User: What is the target, and where is the site?

Model: It is a GIY-YIG domain-containing protein from Caudoviricetes, the tailed phages. The site spans a strand surface, adjoining loops and flanking helices.

User: Here is the target sequence: MDSDSNAGVYVLRLEHGKWYVGYSADLAHRLDRHTRGGGAAGWTRTHKVLEVYAVVRGVGKDYEREATLSLMRQCGWENVRGAGWCCEYLAHPPKALRS

And the starting nanobody, numbered sequentially like the target: QVQLQESGGGLVQAGGSLRLSCAASGRTISRGSMGWFRQAPGTEREFVAAILALVDTKYYADSVKGRFTISIDKAKNTVYLQMNSLKPEDTAVYYCAAYRYSPSGGDKTYWGQGTQVTVSS

The predicted pose of the binder on its target:
């Protein structure tokens, strides 16, 4: 009996000092795919997954966005993708990083 | 292996404050995520708050936003829940949780034993 949501937000540590933040309604399945190399997005295909760094169950896409922005501030926006910032190339820092 | 030890629960009057603590052993909380959940009798365990340690990203259930604050003391390997403006509906057993993932072991949530918070009117 598991009252916890299978849904949540996860953070992947990738090659080359890169990071990915994602959301899934089925965390176990999504994390298994990432660690086995299946179903990877372009960013995680270019920068291979080294580890699942963190997971937060029972939260939604608002948390995915906040976690992505926070990680961008700490590690550099060029090194992080997630939420609505999924393109491998970003010409400018996301405007949401201004605080 | 992760062991979680909660403390700080008790009886408090409505409008009062408590701070819950959760000491983690067996792994550092400087990486990964920690959270608080609660369960009142006859209800499902519900999410209260979570934090990603590295980036200090915090998330709260709507019912506690503005009243509760989650925080981490990395040196003590301890996560806290500061509960202000307590209401009788906050009465519950509060559980600390830690998430762990490994390729060989899969995902796993570790729970503390729980600490009772009772808010009297």
């Amino acid at each position: 009996m598991d009252s916890d949501s299978n849904a949540g937000v996860y953070v992947l540590r990738l090659e080359h000092g890169k990071w990915y933040v994602g959301y899934s309604a089925d965390l176990a399945h999504r994390l298994d795919r990432h660690t086995r190399g299946g179903g990877a997005a372009g960013w995680t295909r270019t920068h291979k997954v080294l580890e699942v760094y963190a997971v937060v169950r029972g939260v939604g896409k608002d948390y995915e966005r906040e976690a992505t922005l926070s990680l961008m501030r700490q590690c550099g926006w060029e090194n992080v993708r997630g939420a609505g910032w999924c393109c491998e190339y970003l010409a400018h820092p996301p405007k949401a990083l201004r605080s | 292996q992760v062991q979680l030890q909660e403390s700080g629960g008790g009886l408090v009057q409505a409008g009062g404050s408590l701070r819950l603590s959760c000491a983690a052993s067996g792994r550092t909380i400087s990486r990964g995520s920690m959270g608080w959940f609660r369960q009142a009798p006859g209800t499902e365990r519900e999410f209260v708050a979570a934090i990603l340690a590295l980036v200090d990203t915090k998330y709260y259930a709507d019912s506690v936003k503005g009243r509760f604050t989650i925080s981490i003391d990395k040196a003590k390997n301890t996560v806290y829940l500061q509960m202000n403006s307590l209401k009788p509906e906050d009465t519950a057993v509060y559980y600390c949780a830690a998430y762990r993932y490994s390729p060989s072991g899969g995902d796993k949530t570790y729970w503390g034993q729980g600490t009772q918070v009772t808010v009297s009117s």

Model: Every structure and effect here is a model's unverified prediction. Each variant is compared with the template, the best design so far. Mutated residues are the binder's, and the partners they touch are the target's.

User: What about arginine 31 to tyrosine, leucine 54 to arginine and threonine 57 to tryptophan?

Model: In CDR1, Arg31 salt-bridges Glu51 near the like-charged Arg13. In CDR2, Leu54 rests on Trp19 and Tyr53, and Thr57 on Ser70. The variant is predicted to bind worse and has no reliable pose. Losing a salt bridge and putting charge against aromatic rings could both contribute.

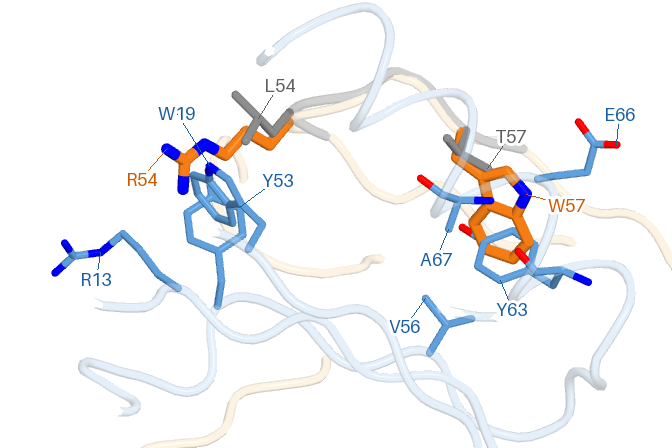
Threonine 57 to tryptophan and leucine 54 to arginine, overlaid on the template's pose (old side chains gray, new orange), with target Trp19, Tyr53 and Tyr63 in blue. The close-ups each come from a single predicted structure, whose polar contacts are dashed; only those that persist from model to model count as bonds in the text.

User: Tyrosine 59 to arginine?

Model: This CDR2 ring lies against Tyr63. The predicted effect is strongly negative, leaving the pose uncertain. A flexible, charged chain probably suits that patch less than a nonpolar ring.

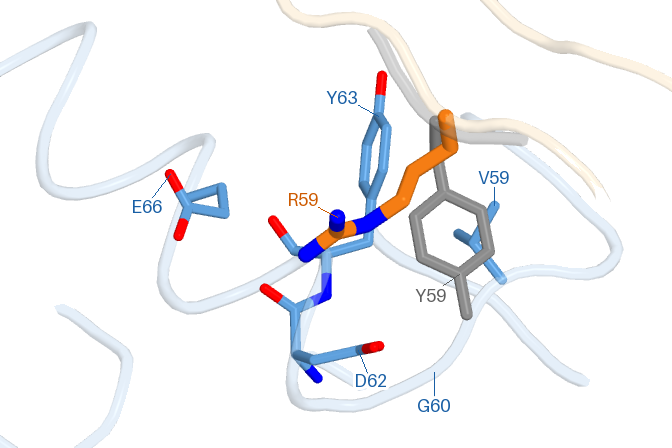
Tyrosine 59 to arginine, with target Val59 and Tyr63.

User: Alanine 50 to glycine, leucine 54 to proline and tyrosine 101 to phenylalanine?

Model: Ala50 grazes Tyr63, Leu54 meets Trp19 and Tyr53, and CDR3's Tyr101 covers Leu31 and Val52. This is a much poorer predicted binder, without a dependable pose. Glycine and proline may distort CDR2, though no mutation is isolated.

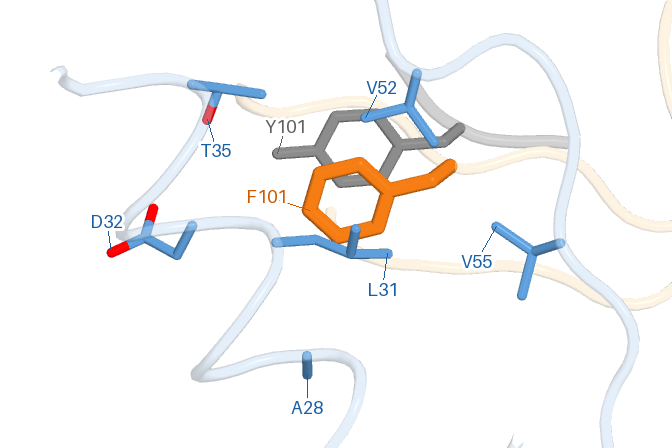
Tyrosine 101 to phenylalanine, with target Leu31, Asp32 and Thr35.

User: Leucine 52 to isoleucine?

Model: Leu52, in CDR2, touches Val11. Predicted binding is about the same, so the template stays. Isoleucine keeps Val11 and adds Tyr53 and Ala54; either hydrophobic shape seems to fit.

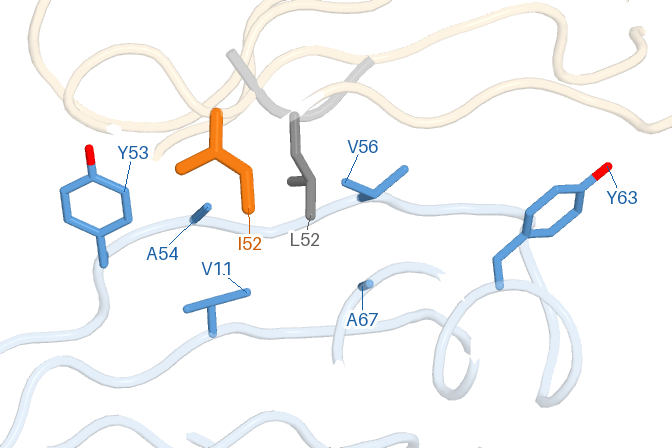
Leucine 52 to isoleucine, with target Val11, Tyr53 and Ala54.

User: Glycine 32 to tyrosine?

Model: Gly32, in CDR1, just brushes Tyr53. The variant is expected to be a far weaker binder, and no clear pose emerges. There may be no room for a large side chain.

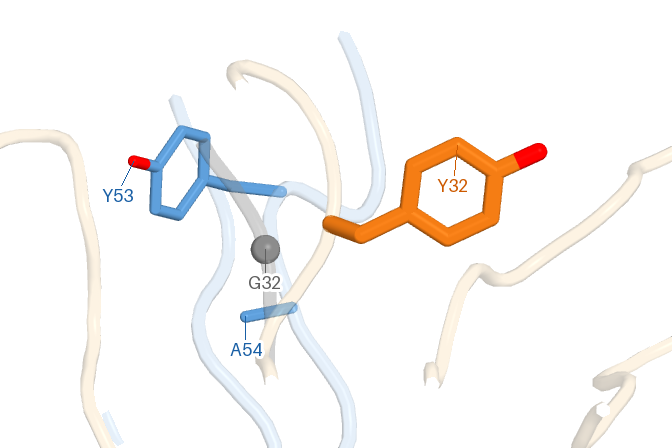
Glycine 32 to tyrosine, with target Tyr53 and Ala54.

User: Glycine 32 to glutamine, leucine 52 to isoleucine and tyrosine 99 to leucine?

Model: Gly32 skims Tyr53, Leu52 touches Val11, and CDR3's Tyr99 leans on target Val55. Together these are expected to reduce affinity sharply, and the pose is unresolved. Isoleucine alone is neutral, so crowding at binder position 32 is plausible, though Leu99 may contribute.

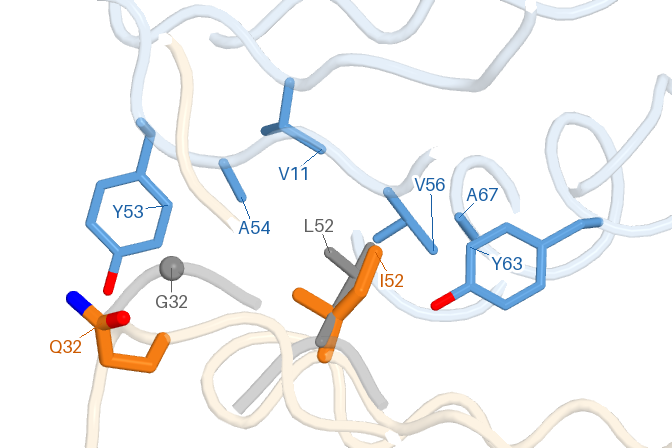
Leucine 52 to isoleucine and glycine 32 to glutamine, with target Val11 and Tyr53.

User: Valine 55 to leucine?

Model: The binder's Val55, in CDR2, meets Leu71. The predicted effect is neutral. Leucine makes the same contact, so the extra carbon apparently adds little.

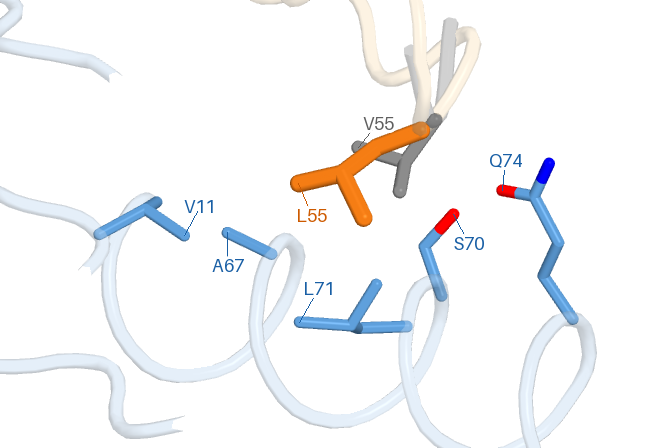
Valine 55 to leucine, with target Ser70 and Leu71.

User: Threonine 57 to serine?

Model: Thr57 sits against Ser70. Expected affinity hardly moves. Serine instead touches Tyr63 and hydrogen-bonds to it through the backbone, while binder Thr109 gains a bond to Arg57. The methyl group seems dispensable.

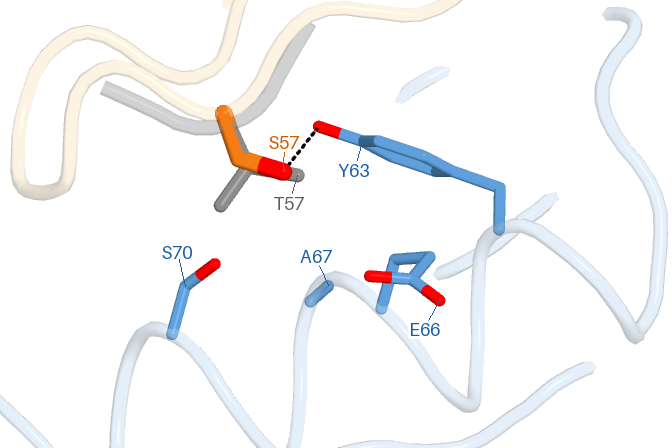
Threonine 57 to serine, with target Tyr63 and Ser70.

User: Leucine 54 to methionine, tyrosine 59 to proline and tyrosine 99 to alanine?

Model: The originals contact Trp19 and Tyr53, Tyr63, and target Val55, respectively. This variant is predicted to bind better and becomes the template. Met54 keeps both aromatic partners, reaches Leu71 and forms a backbone hydrogen bond to Gln74. Pro59 touches Val59 and Tyr63, and Ala99 retains target Val55. Flexible methionine and two smaller residues may allow closer seating, but the credit cannot be divided.

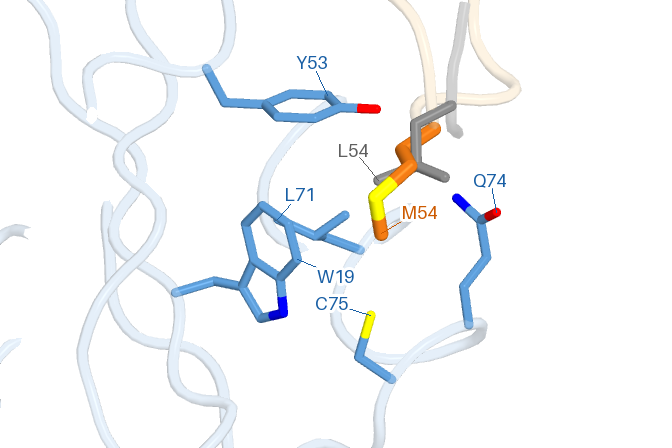
Leucine 54 to methionine, with target Trp19, Tyr53, Leu71 and Gln74.

User: Proline 59 to phenylalanine, tyrosine 101 to serine and aspartate 107 to glutamate?

Model: Pro59 lies on Val59 and Tyr63. Tyr101 contacts Leu31, Thr35 and Val52, hydrogen-bonding to Thr35 and Asp32's backbone. CDR3's Asp107 touches Ala28 and salt-bridges Arg57. The variant is predicted to bind far worse. The pose shifts: Phe59 trades Val59 for Val56, Glu107 keeps the bridge, and Ser101 holds only Val52. Losing tyrosine's grip on the helix is a likely contributor.

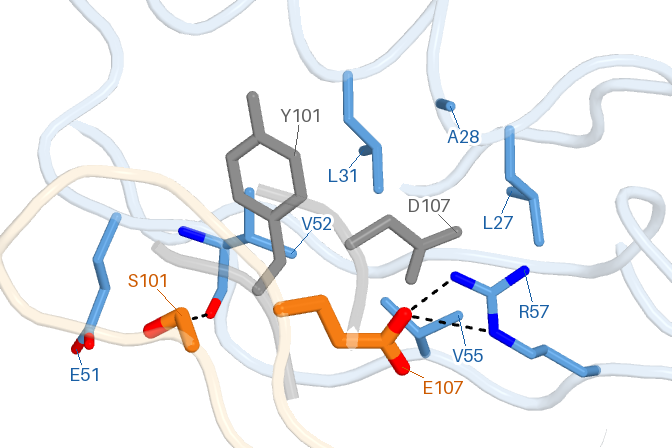
Tyrosine 101 to serine and aspartate 107 to glutamate, with target Leu31, Val52 and Arg57.

User: Serine 33 to alanine, valine 55 to threonine and proline 103 to arginine?

Model: CDR1's Ser33 hydrogen-bonds to target Val55's backbone, the binder's Val55 now meets Ala67, and CDR3's Pro103 has no consistent partner. The predicted effect is positive, making this the template. Thr55 settles against Ser70, while Ala33 only grazes the strand and Arg103 brushes Thr35. Binder Asp56 gains a hydrogen bond to Ser70, and Ala99 reaches Arg57, so the benefit may be indirect.

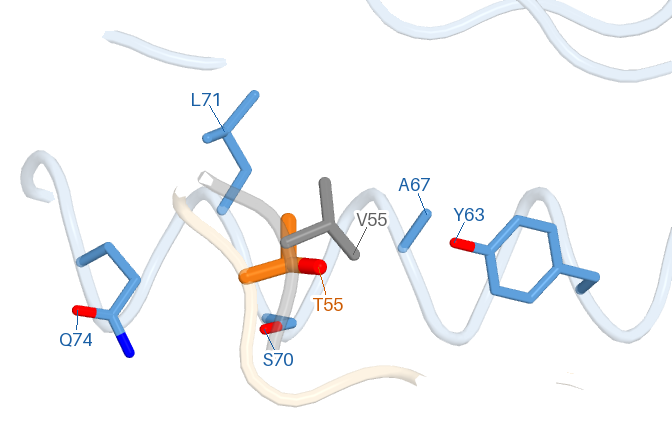
Valine 55 to threonine, with target Ala67 and Ser70.

User: Arginine 103 to asparagine?

Model: Arg103 has only slight contact with Thr35. The result is a poorer predicted binder. Asparagine touches Thr35 just as lightly; binder Ala99 loses Arg57, while Tyr101 gains a bond to Thr35. These contacts offer no clear explanation.

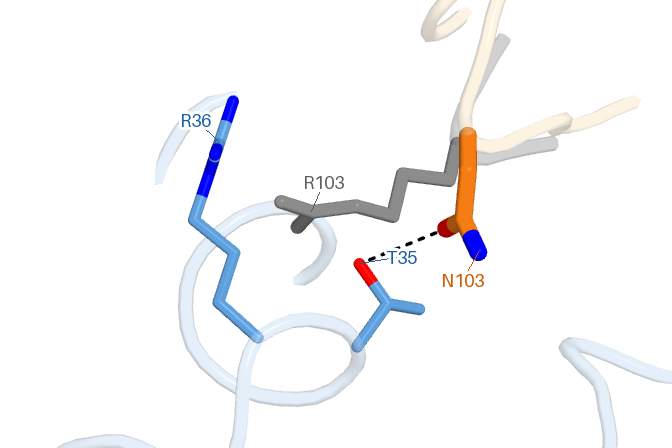
Arginine 103 to asparagine, with target Thr35 and Arg36.

User: Threonine 57 to asparagine?

Model: Thr57 now hydrogen-bonds to Tyr63 and rests against it and Glu66. The mutation is expected to reduce affinity. Asparagine bonds to Tyr63 and Ser70 but leaves Glu66, and binder Asp56 loses its backbone bond to Ser70. The larger amide may compete with its neighbor.

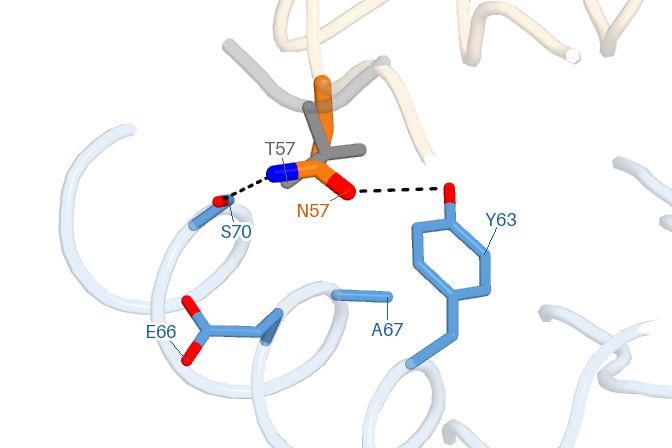
Threonine 57 to asparagine, with target Tyr63, Glu66 and Ser70.

User: Alanine 33 to aspartate, alanine 53 to serine and threonine 55 to alanine?

Model: Ala33 skims target Ala54 through Val56, CDR2's Ala53 brushes Tyr53, and Thr55 meets Ser70. Predicted affinity is essentially unchanged. Asp33 touches Ala54, Ser53 has no lasting partner, and Ala55 meets Ala67, with backbone bonds to Ser70 and Gln74. Binder Asp56 loses its Ser70 bonds, so gains and losses may cancel.

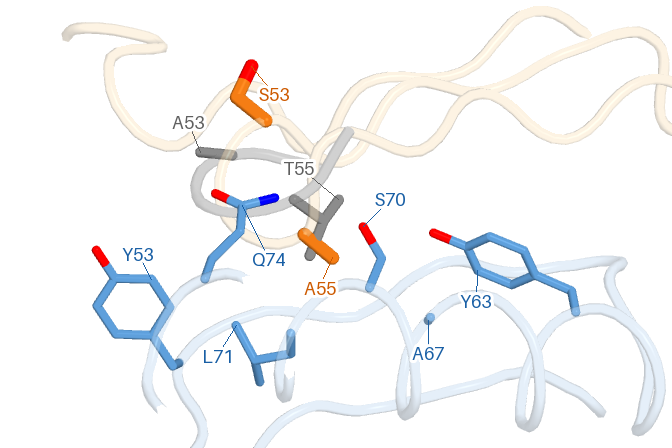
Threonine 55 to alanine and alanine 53 to serine, with target Tyr53, Ser70 and Gln74.

User: Aspartate 107 to glutamate, alone?

Model: Asp107 touches Ala28 and pairs with Arg57. This is an equally good predicted binder. Glutamate keeps Ala28 but drops the salt bridge, suggesting that the bridge contributes little.

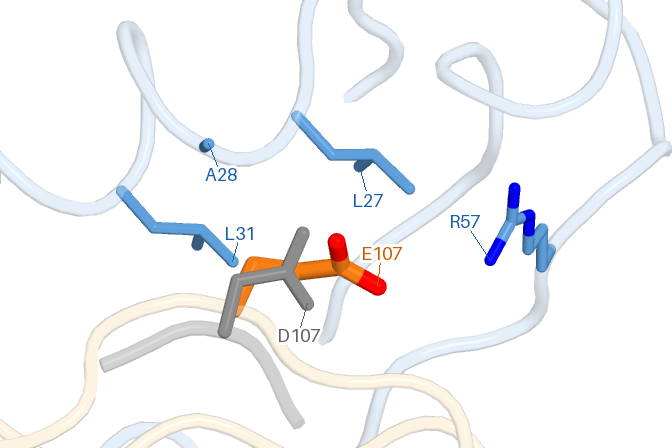
Aspartate 107 to glutamate, with target Ala28 and Arg57.

User: Threonine 55 to leucine?

Model: Thr55 rests on Ser70. No real change in binding is predicted. Leucine adds Ala67 and Leu71, yet this position seems tolerant of both size and polarity.

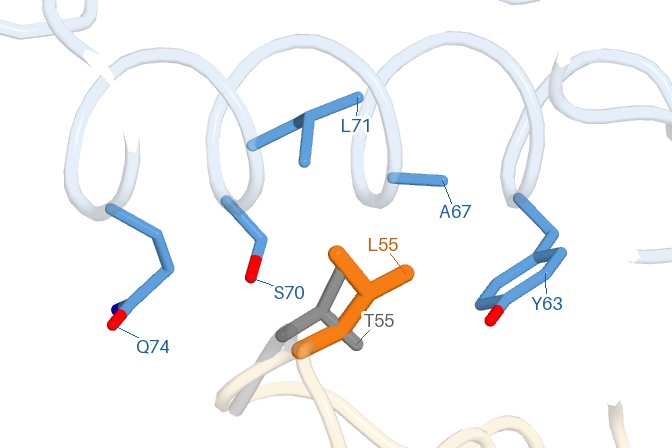
Threonine 55 to leucine, with target Ala67, Ser70 and Leu71.

User: Aspartate 107 to leucine?

Model: Asp107 still contacts Ala28 and Arg57. The mutation is expected to enhance affinity, and the variant becomes the template. Leucine gives up the salt bridge and nestles among target Leu27, Ala28 and Val55. Covering this hydrophobic patch probably outweighs an ion pair that competes with water.

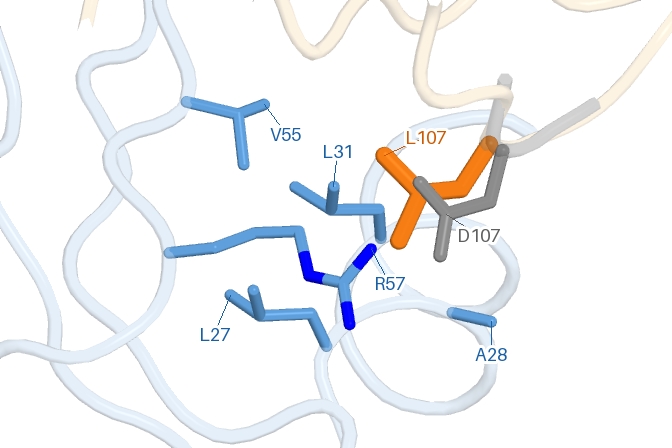
Aspartate 107 to leucine, with target Leu27, Ala28 and Val55.

User: Proline 59 to tyrosine, alanine 99 to aspartate and leucine 107 to aspartate?

Model: Pro59 contacts Val59 and Tyr63, Ala99 meets target Val55 and Arg57, and Leu107 covers the Leu27 patch. The variant is expected to be a much weaker binder. Both aspartates salt-bridge Arg57, but Asp107 loses Leu27 and target Val55. Tyr59 leaves Val59 for Glu66 and Ala67, and binder Asp56 loses its Ser70 bonds. The added charges apparently cannot compensate.

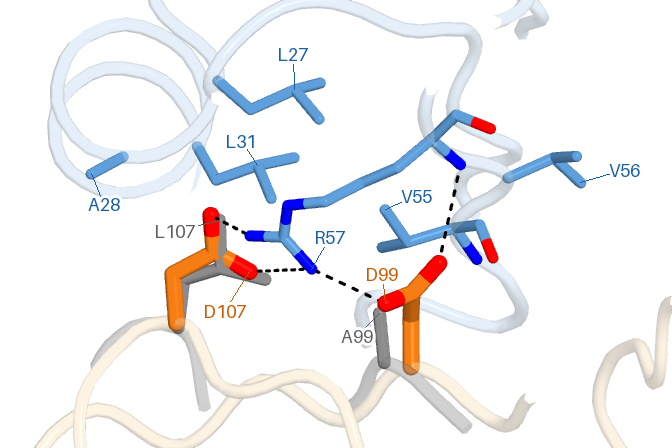
Leucine 107 to aspartate and alanine 99 to aspartate, with target Leu27, Val55 and Arg57.

User: Which design is best overall?

Model: The template carrying Ala33, Met54, Thr55, Pro59, Ala99, Arg103 and Leu107. It has a confidently modelled interface and is predicted to bind far better than the start.

Its sequence is: QVQLQESGGGLVQAGGSLRLSCAASGRTISRGAMGWFRQAPGTEREFVAAILAMTDTKPYADSVKGRFTISIDKAKNTVYLQMNSLKPEDTAVYYCAAARYSRSGGLKTYWGQGTQVTVSS

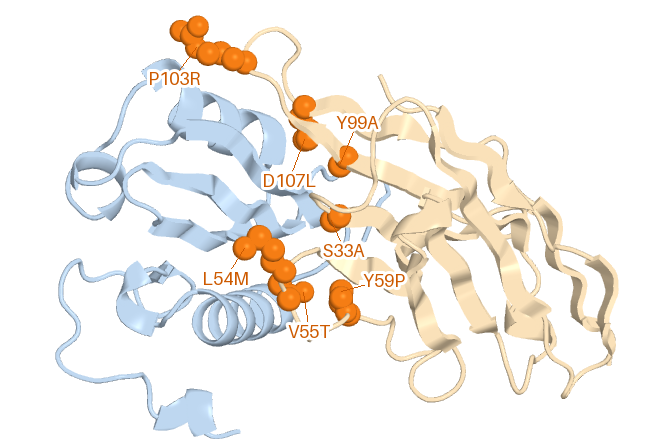
The final complex, with the target pale blue, the binder pale orange and the changed side chains as orange spheres.

User: What does this target want from a binder?

Model: The predictions favor hydrophobic coverage edged with hydrogen bonds. In CDR3, Leu107 covers target Leu27, Ala28 and Val55, while Tyr101 supplies a ring for Leu31 and Val52 and hydrogen bonds to Asp32 and Thr35. In CDR2, Met54 spans Trp19, Tyr53 and Leu71, and Asp56 pairs with Ser70 and Arg73. Compact Pro59 and Ala99 appear helpful, though their gain comes only alongside Met54.

On the binder, the predictions also favor glycine at 32, a small hydroxyl side chain at 57 and arginine over asparagine at 103, while position 55 is permissive. They argue against bulk at 32, arginine at 59, and trading hydrophobic contact for salt bridges to the target's Arg57.